Interviewer: The target is an archaeal DNA polymerase beta domain protein region: MQEKQSLDKLKVAVKKLREHYDVHAVILFGSRARGDYKPWSDYDLLIIADFTERYLDRIGRLLEILDLGINLEPHPYTLNEALEMLKKGSPTILDALSEGIILFESKKFEVVKKAYEELLKKGLKKSKVSYVLPEKE

The starting design is a 73-residue minibinder: MKRRVVPRSSSDFDFLLDNDEDPEVLFRRFYRRIMRFYRRRLRRARTEEEKRRLIRIVFRMLKIIFKFYLRRQ

Predicted starting complex, target first:
Amino acid sequence: MQEKQSLDKLKVAVKKLREHYDVHAVILFGSRARGDYKPWSDYDLLIIADFTERYLDRIGRLLEILDLGINLEPHPYTLNEALEMLKKGSPTILDALSEGIILFESKKFEVVKKAYEELLKKGLKKSKVSYVLPEKE
Amino acid sequence: MKRRVVPRSSSDFDFLLDNDEDPEVLFRRFYRRIMRFYRRRLRRARTEEEKRRLIRIVFRMLKIIFKFYLRRQ
């Protein structure tokens, strides 16, 4: 599979997502963003949007919408869910913010970026295997 | 006294859901929801290709909840 063809499919994915949802961010993360992937590795996408479905229904619908010939693994969260996951130290959110490739973002995503910056200022630490959260006030 | 350490291998489910639930109960609930998704879509599938696509999608949904279950053991 060629890198250019995969990039084109990621662009189509963003377009399709925006046709179905009010999307605030689409971020490629994981091994495909880091560059240490295998040929069979999934494309992990953080998708922040105005979802109204229960989580597994989001997954099922997105796997239907994004059936584009590459293995996309969606991580679909509302803005509030993403903020709560960030505060709890979710590796999905933290990996996306620290090493992800932003495919799309809107103004509403800025609140998540600011929250991440505050965690960094308070002492969030990242290693190859873990995040260490700062102490709560 | 100790800072909270979160393994980068942690599942999304550890952060979406209350961690107090028995993992087997939670897994069975997710499995039922996936099968309900499957049945609803299967009734609308008109071609064998649509049915095969649906099976691929369900398998990928199951992979997601199996990753969660195995990490919670």

How does it sit?

Designer: A short binder strand pairs with the target's strand around Y131. The binder's first helix lies against target Y55, Y77 and P91, and its other two cover the target helix carrying L56 through E64. All structures and binding effects here are computed estimates that experiments would have to confirm.

Interviewer: Each round swaps binder residues in the reference, the best design so far. What does R8→N + R41→I do?

Designer: It is predicted to destabilize the complex greatly. Binder N8 keeps backbone pairing with target V129 but loses arginine's salt bridges to target D95 and E99. Binder I41 cannot bridge to target E64. Either loss could matter.

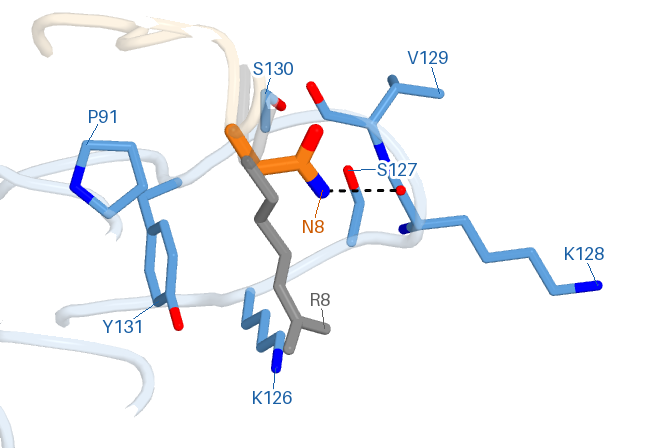
R8→N near target K126 through Y131, with the old side chain gray, the new one orange and target residues blue. Dashes in these pictures mark polar contacts in a single prediction; the description keeps to bonds found in a majority of the models.

Interviewer: And V6→W + I65→R + K67→Y?

Designer: The calculation strongly disfavors it and finds no reliable placement. Binder V6 had nestled against target P91 and L133, and binder I65 against target L56. Added bulk or charge may suit those greasy spots poorly, but there are no new contacts to judge by.

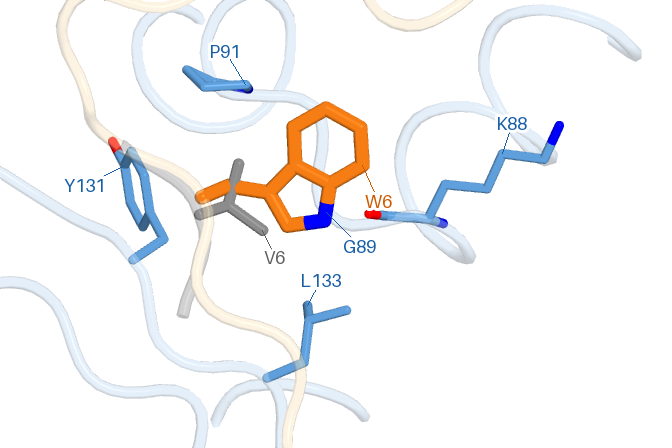
V6→W near target P91, Y131 and L133.

Interviewer: What about S10→T + R53→K?

Designer: That is computed to be favorable and becomes the reference. Binder T10 rests on target P91 as serine did. Binder K53 trades a salt bridge with target D67 for a hydrogen bond to the target's E64 backbone. Neither can be credited separately.

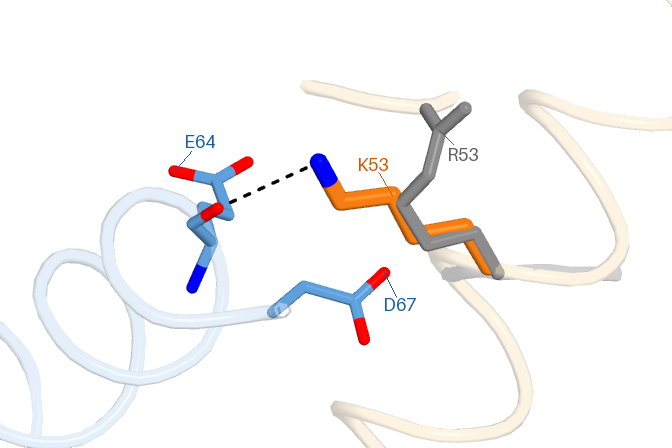
R53→K near target E64 and D67.

Interviewer: R4→K alone?

Designer: The prediction is essentially unchanged, so the reference stays. Lysine drops the contacts with target K88 but keeps backbone pairing with target L133, suggesting that the backbone matters more here.

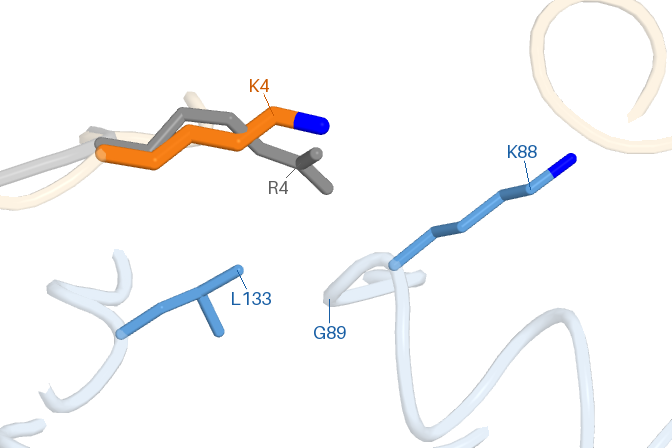
R4→K near target K88, G89 and L133.

Interviewer: How does R4→F + F30→Y + R33→K fare?

Designer: It is disfavored by the calculation. Binder F4 still pairs with target L133, and binder Y30 still meets target L56. Binder K33 shifts from target R54 to L56, which loses touch with binder I65. That rearrangement may be the cost.

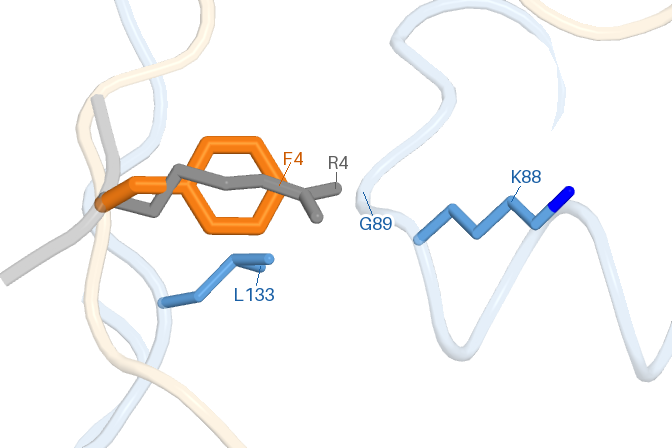
R4→F near target K88, G89 and L133.

Interviewer: And R4→K + E24→D + R71→Q?

Designer: This set is predicted to stabilize the complex and is carried forward. Binder K4 behaves as it did alone, and binder positions 24 and 71 make no lasting target contact before or after. The contacts don't explain the gain.

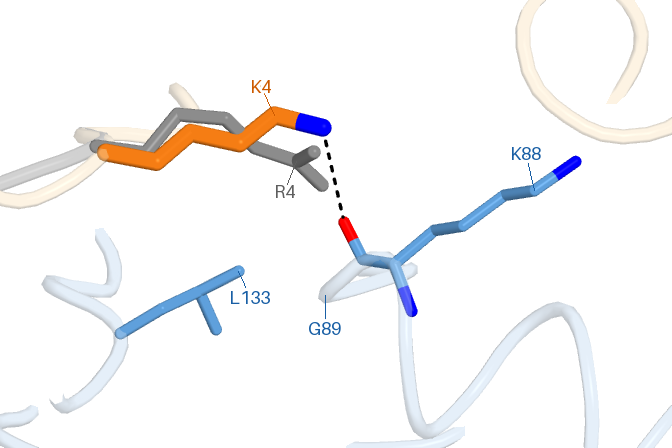
R4→K near target K88, G89 and L133.

Interviewer: What happens with D12→M + R41→T?

Designer: It is computed to be highly unfavorable. Binder D12 hydrogen-bonds to target H75, Y77 and T92, whereas methionine merely leans on target Y55 and Y77. Binder T41 also abandons target E64, so both swaps remove polar partnerships.

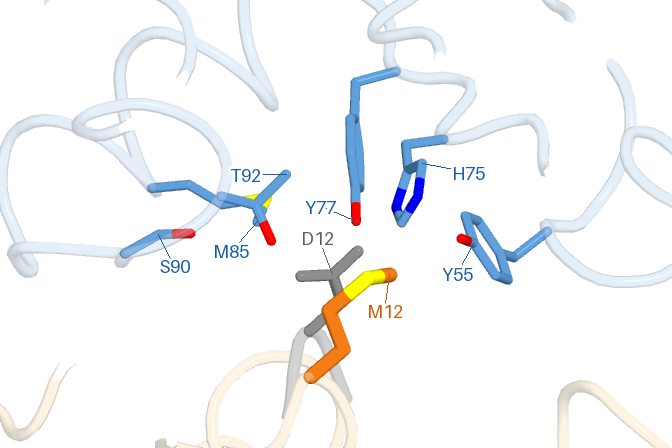
D12→M near target Y55, H75, Y77 and T92.

Interviewer: F15→N + R33→L + R41→M?

Designer: A large destabilization is predicted. The binder's F15 ring covers target M85 and K88 through P91, a surface that small, polar asparagine hardly reaches. Binder L33 and M41 also forfeit salt bridges to target D57 and E64.

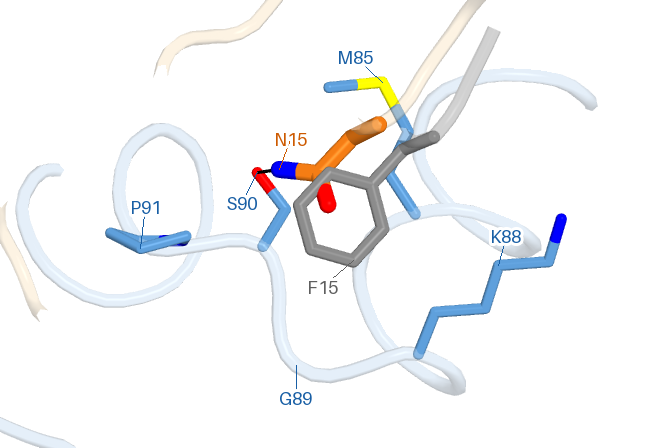
F15→N near target M85 and K88 through P91.

Interviewer: What about R8→N + F37→Y?

Designer: The calculation disfavors it. Binder N8 again lacks the bridges to target D95 and E99. Binder F37 had lain on target G60 and E64, while tyrosine only grazes E64.

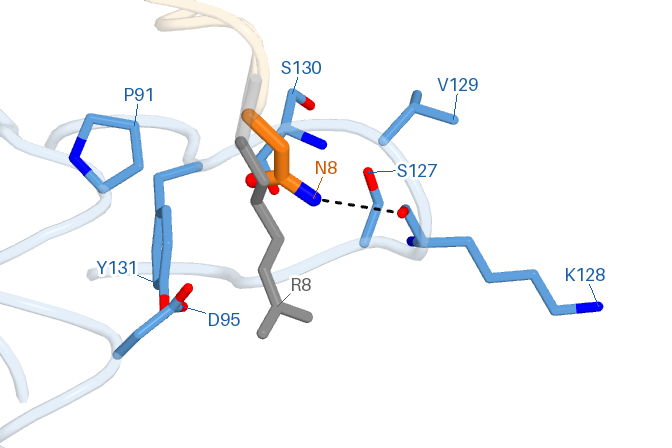
R8→N near target D95 and S127 through Y131.

Interviewer: And R8→Q + R33→I + F37→Y?

Designer: That is strongly disfavored by the calculation. Binder Q8 hydrogen-bonds to target D95, and binder Y37 to target G60 and E64. However, binder positions 8 and 33 lose their salt bridges, and neutral hydrogen bonds apparently cannot compensate.

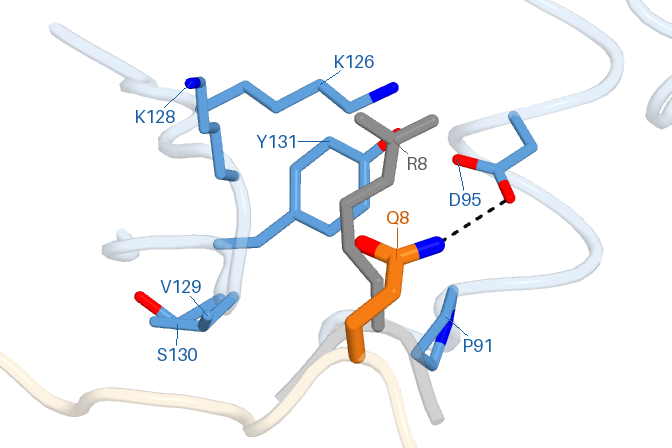
R8→Q near target D95 and V129 through Y131.

Interviewer: F13→L by itself?

Designer: It is predicted to stabilize the complex, giving a new reference. Leucine keeps the contact with target Y55. Binder F15 gains a backbone hydrogen bond to target K88, and binder L16 reaches target E81, though some contacts elsewhere fade. The smaller side chain may let the first helix settle better.

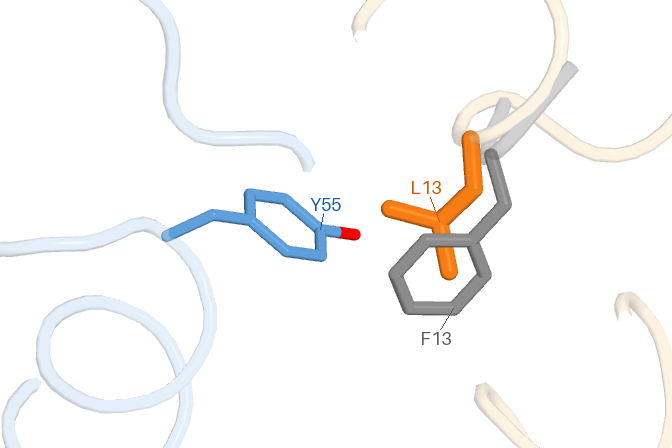
F13→L beside target Y55.

Interviewer: How about V5→Y + R8→F + L16→W?

Designer: The combination is computed to be unfavorable. Binder Y5 stays on target V132. Binder F8 lies along target K126 through Y131 but offers no charge to D95 or E99. Binder W16 leaves target Y55 and Y77, touching E81 and M85 instead.

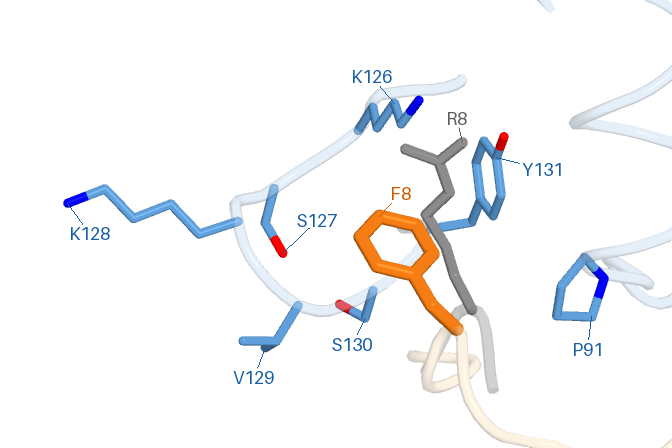
R8→F near target K126 through Y131.

Interviewer: V5→F + R33→Y?

Designer: It is predicted to destabilize the complex substantially. Binder F5 slips from target V132 to S130, and binder Y33 replaces the salt bridge to target D57 with a hydrogen bond. Escaping the like charge of target R54 evidently isn't enough.

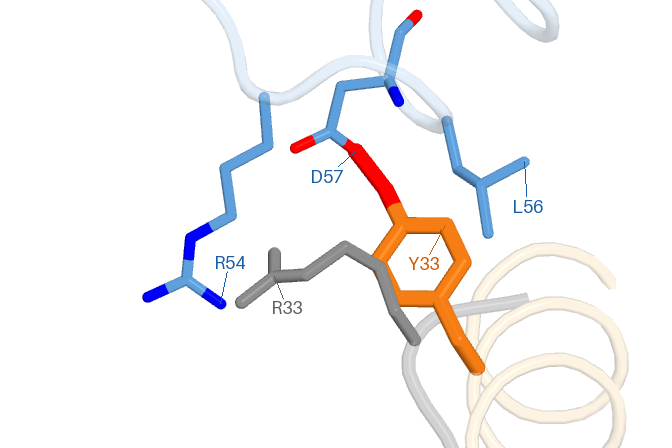
R33→Y near target R54, L56 and D57.

Interviewer: What does K4→F + P7→D do?

Designer: It is computed to be about neutral and isn't kept. Binder F4 preserves the pairing with target L133, and binder position 7 only brushes the target either way. Both positions look tolerant.

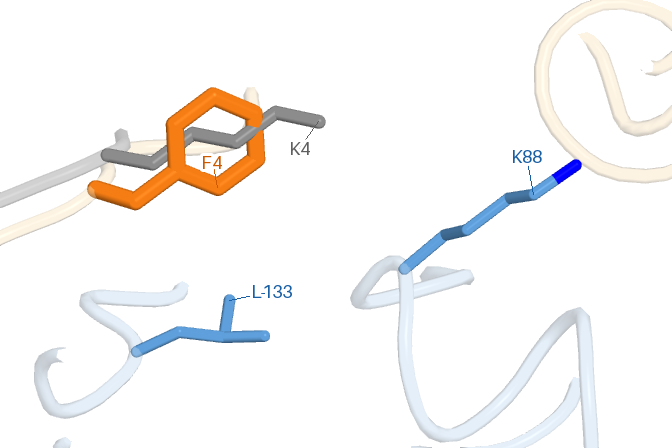
K4→F near target K88 and L133.

Interviewer: And R3→I + D12→V + F15→N?

Designer: The calculation disfavors it heavily. Binder I3 loses the hydrogen bonds to the backbone of target G123 and L133. Binder V12 cannot reproduce aspartate's side-chain bonds and shifts toward target Y55 and I59, while binder N15 leaves the target's K88 through P91 patch.

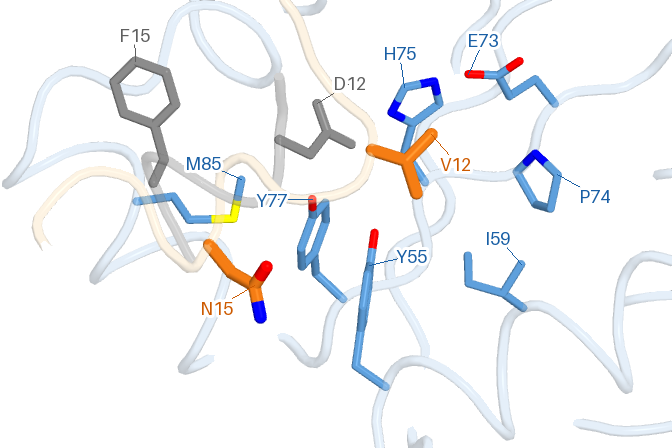
D12→V and F15→N near target Y55, H75, Y77 and M85, with the old binder laid onto the new pose.

Interviewer: R32→E + R43→A?

Designer: The calculation is largely indifferent, and the reference stands. Neither binder position engages the target steadily, which probably explains why removing these positive charges matters so little.

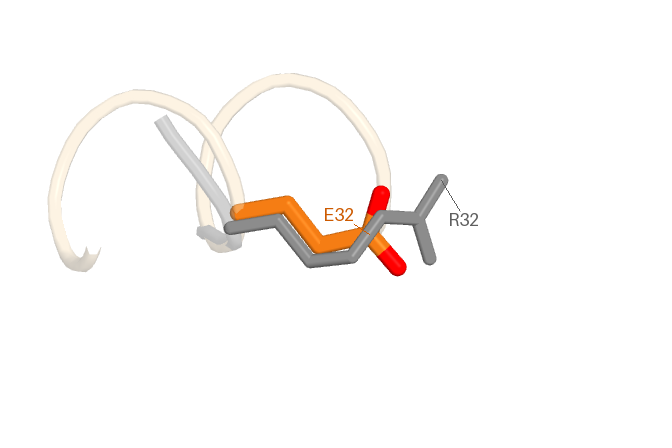
R32→E, with no target residue close enough to draw.

Interviewer: What about R8→D + D12→F + R60→L?

Designer: It is computed to be very unfavorable, and the binder sits differently. Binder D8 leaves the target strand to bridge with target R54. Binder F12 exchanges its hydrogen bonds for contact with target Y55, and binder L60 loses the bond to the target's L72 backbone.

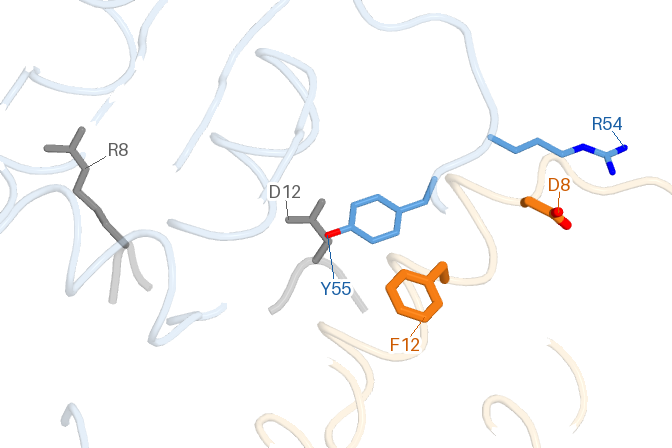
R8→D and D12→F near target R54 and Y55, with the old binder laid onto the new pose.

Interviewer: And R8→D + I57→V?

Designer: The predicted destabilization is large. Binder V57 retains target L63 and E64 and adds G60. Binder D8 still pairs with target V129, but puts negative charge where arginine engaged acidic target D95 and E99, making it the likelier cause.

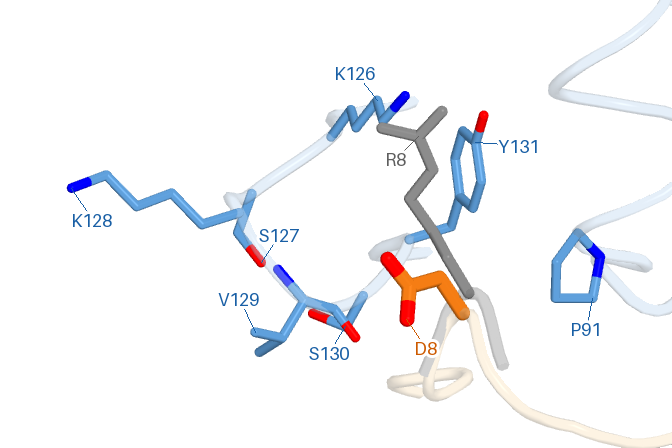
R8→D near target K126 through Y131.

Interviewer: How does S9→D + D14→F + L17→V fare?

Designer: It is favored by the calculation and becomes the reference. None of the new side chains holds a steady target contact, and binder L17 had only skimmed target K88. Binder D12 and L16 now reach target M85, and binder T10 regains target P91, so the benefit may be indirect.

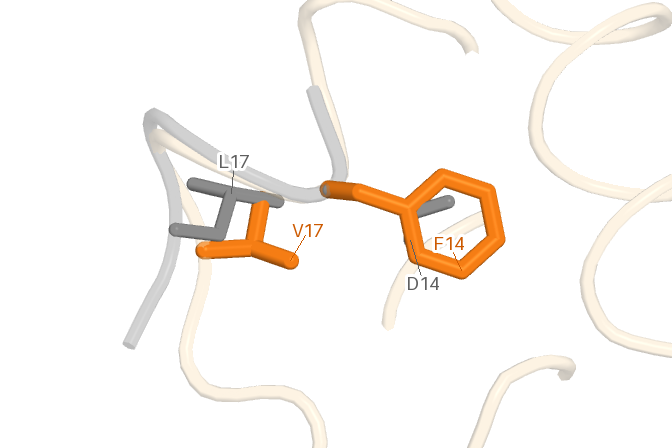
L17→V and D14→F, with no target residue close enough to draw.

Interviewer: Which design is best overall?

Designer: That one, which the calculation strongly favors over the start, with a confidently modelled interface. It carries R4→K + S9→D + S10→T + F13→L + D14→F + L17→V + E24→D + R53→K + R71→Q.

Its sequence is: MKRKVVPRDTSDLFFLVDNDEDPDVLFRRFYRRIMRFYRRRLRRARTEEEKRKLIRIVFRMLKIIFKFYLQRQ

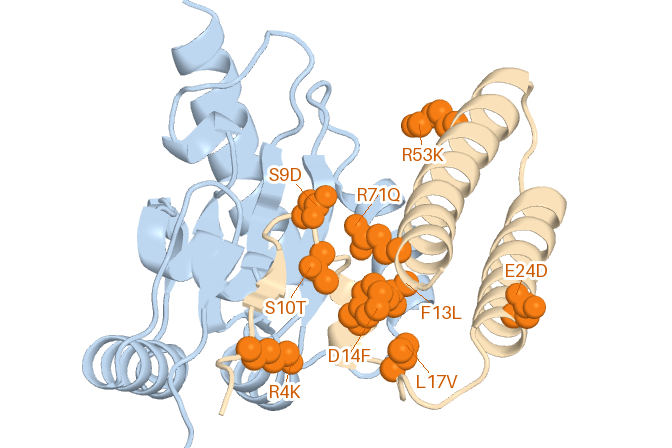
The whole final complex, with the target pale blue, the binder pale orange and side chains that differ from the start as orange spheres.

Interviewer: What does this target want from a binder?

Designer: The predictions favor a strand paired with target V129, Y131 and L133, with arginine at binder position 8 reaching target D95 and E99. In the binder's first helix, they favor D12 for hydrogen bonds to target H75, Y77 and T92, aromatic F15 against target M85 and P91, and leucine over phenylalanine at 13 beside target Y55. Along the target's L56 through E64 helix, they favor hydrophobic cover, with binder R33 and R41 bridging to target D57 and E64.

They disfavor removing those charges, shrinking binder F15, or putting large aromatics at binder positions 5, 6 and 16, although all that evidence comes from combined swaps. Binder positions 4, 7, 32 and 43 appear to leave more freedom.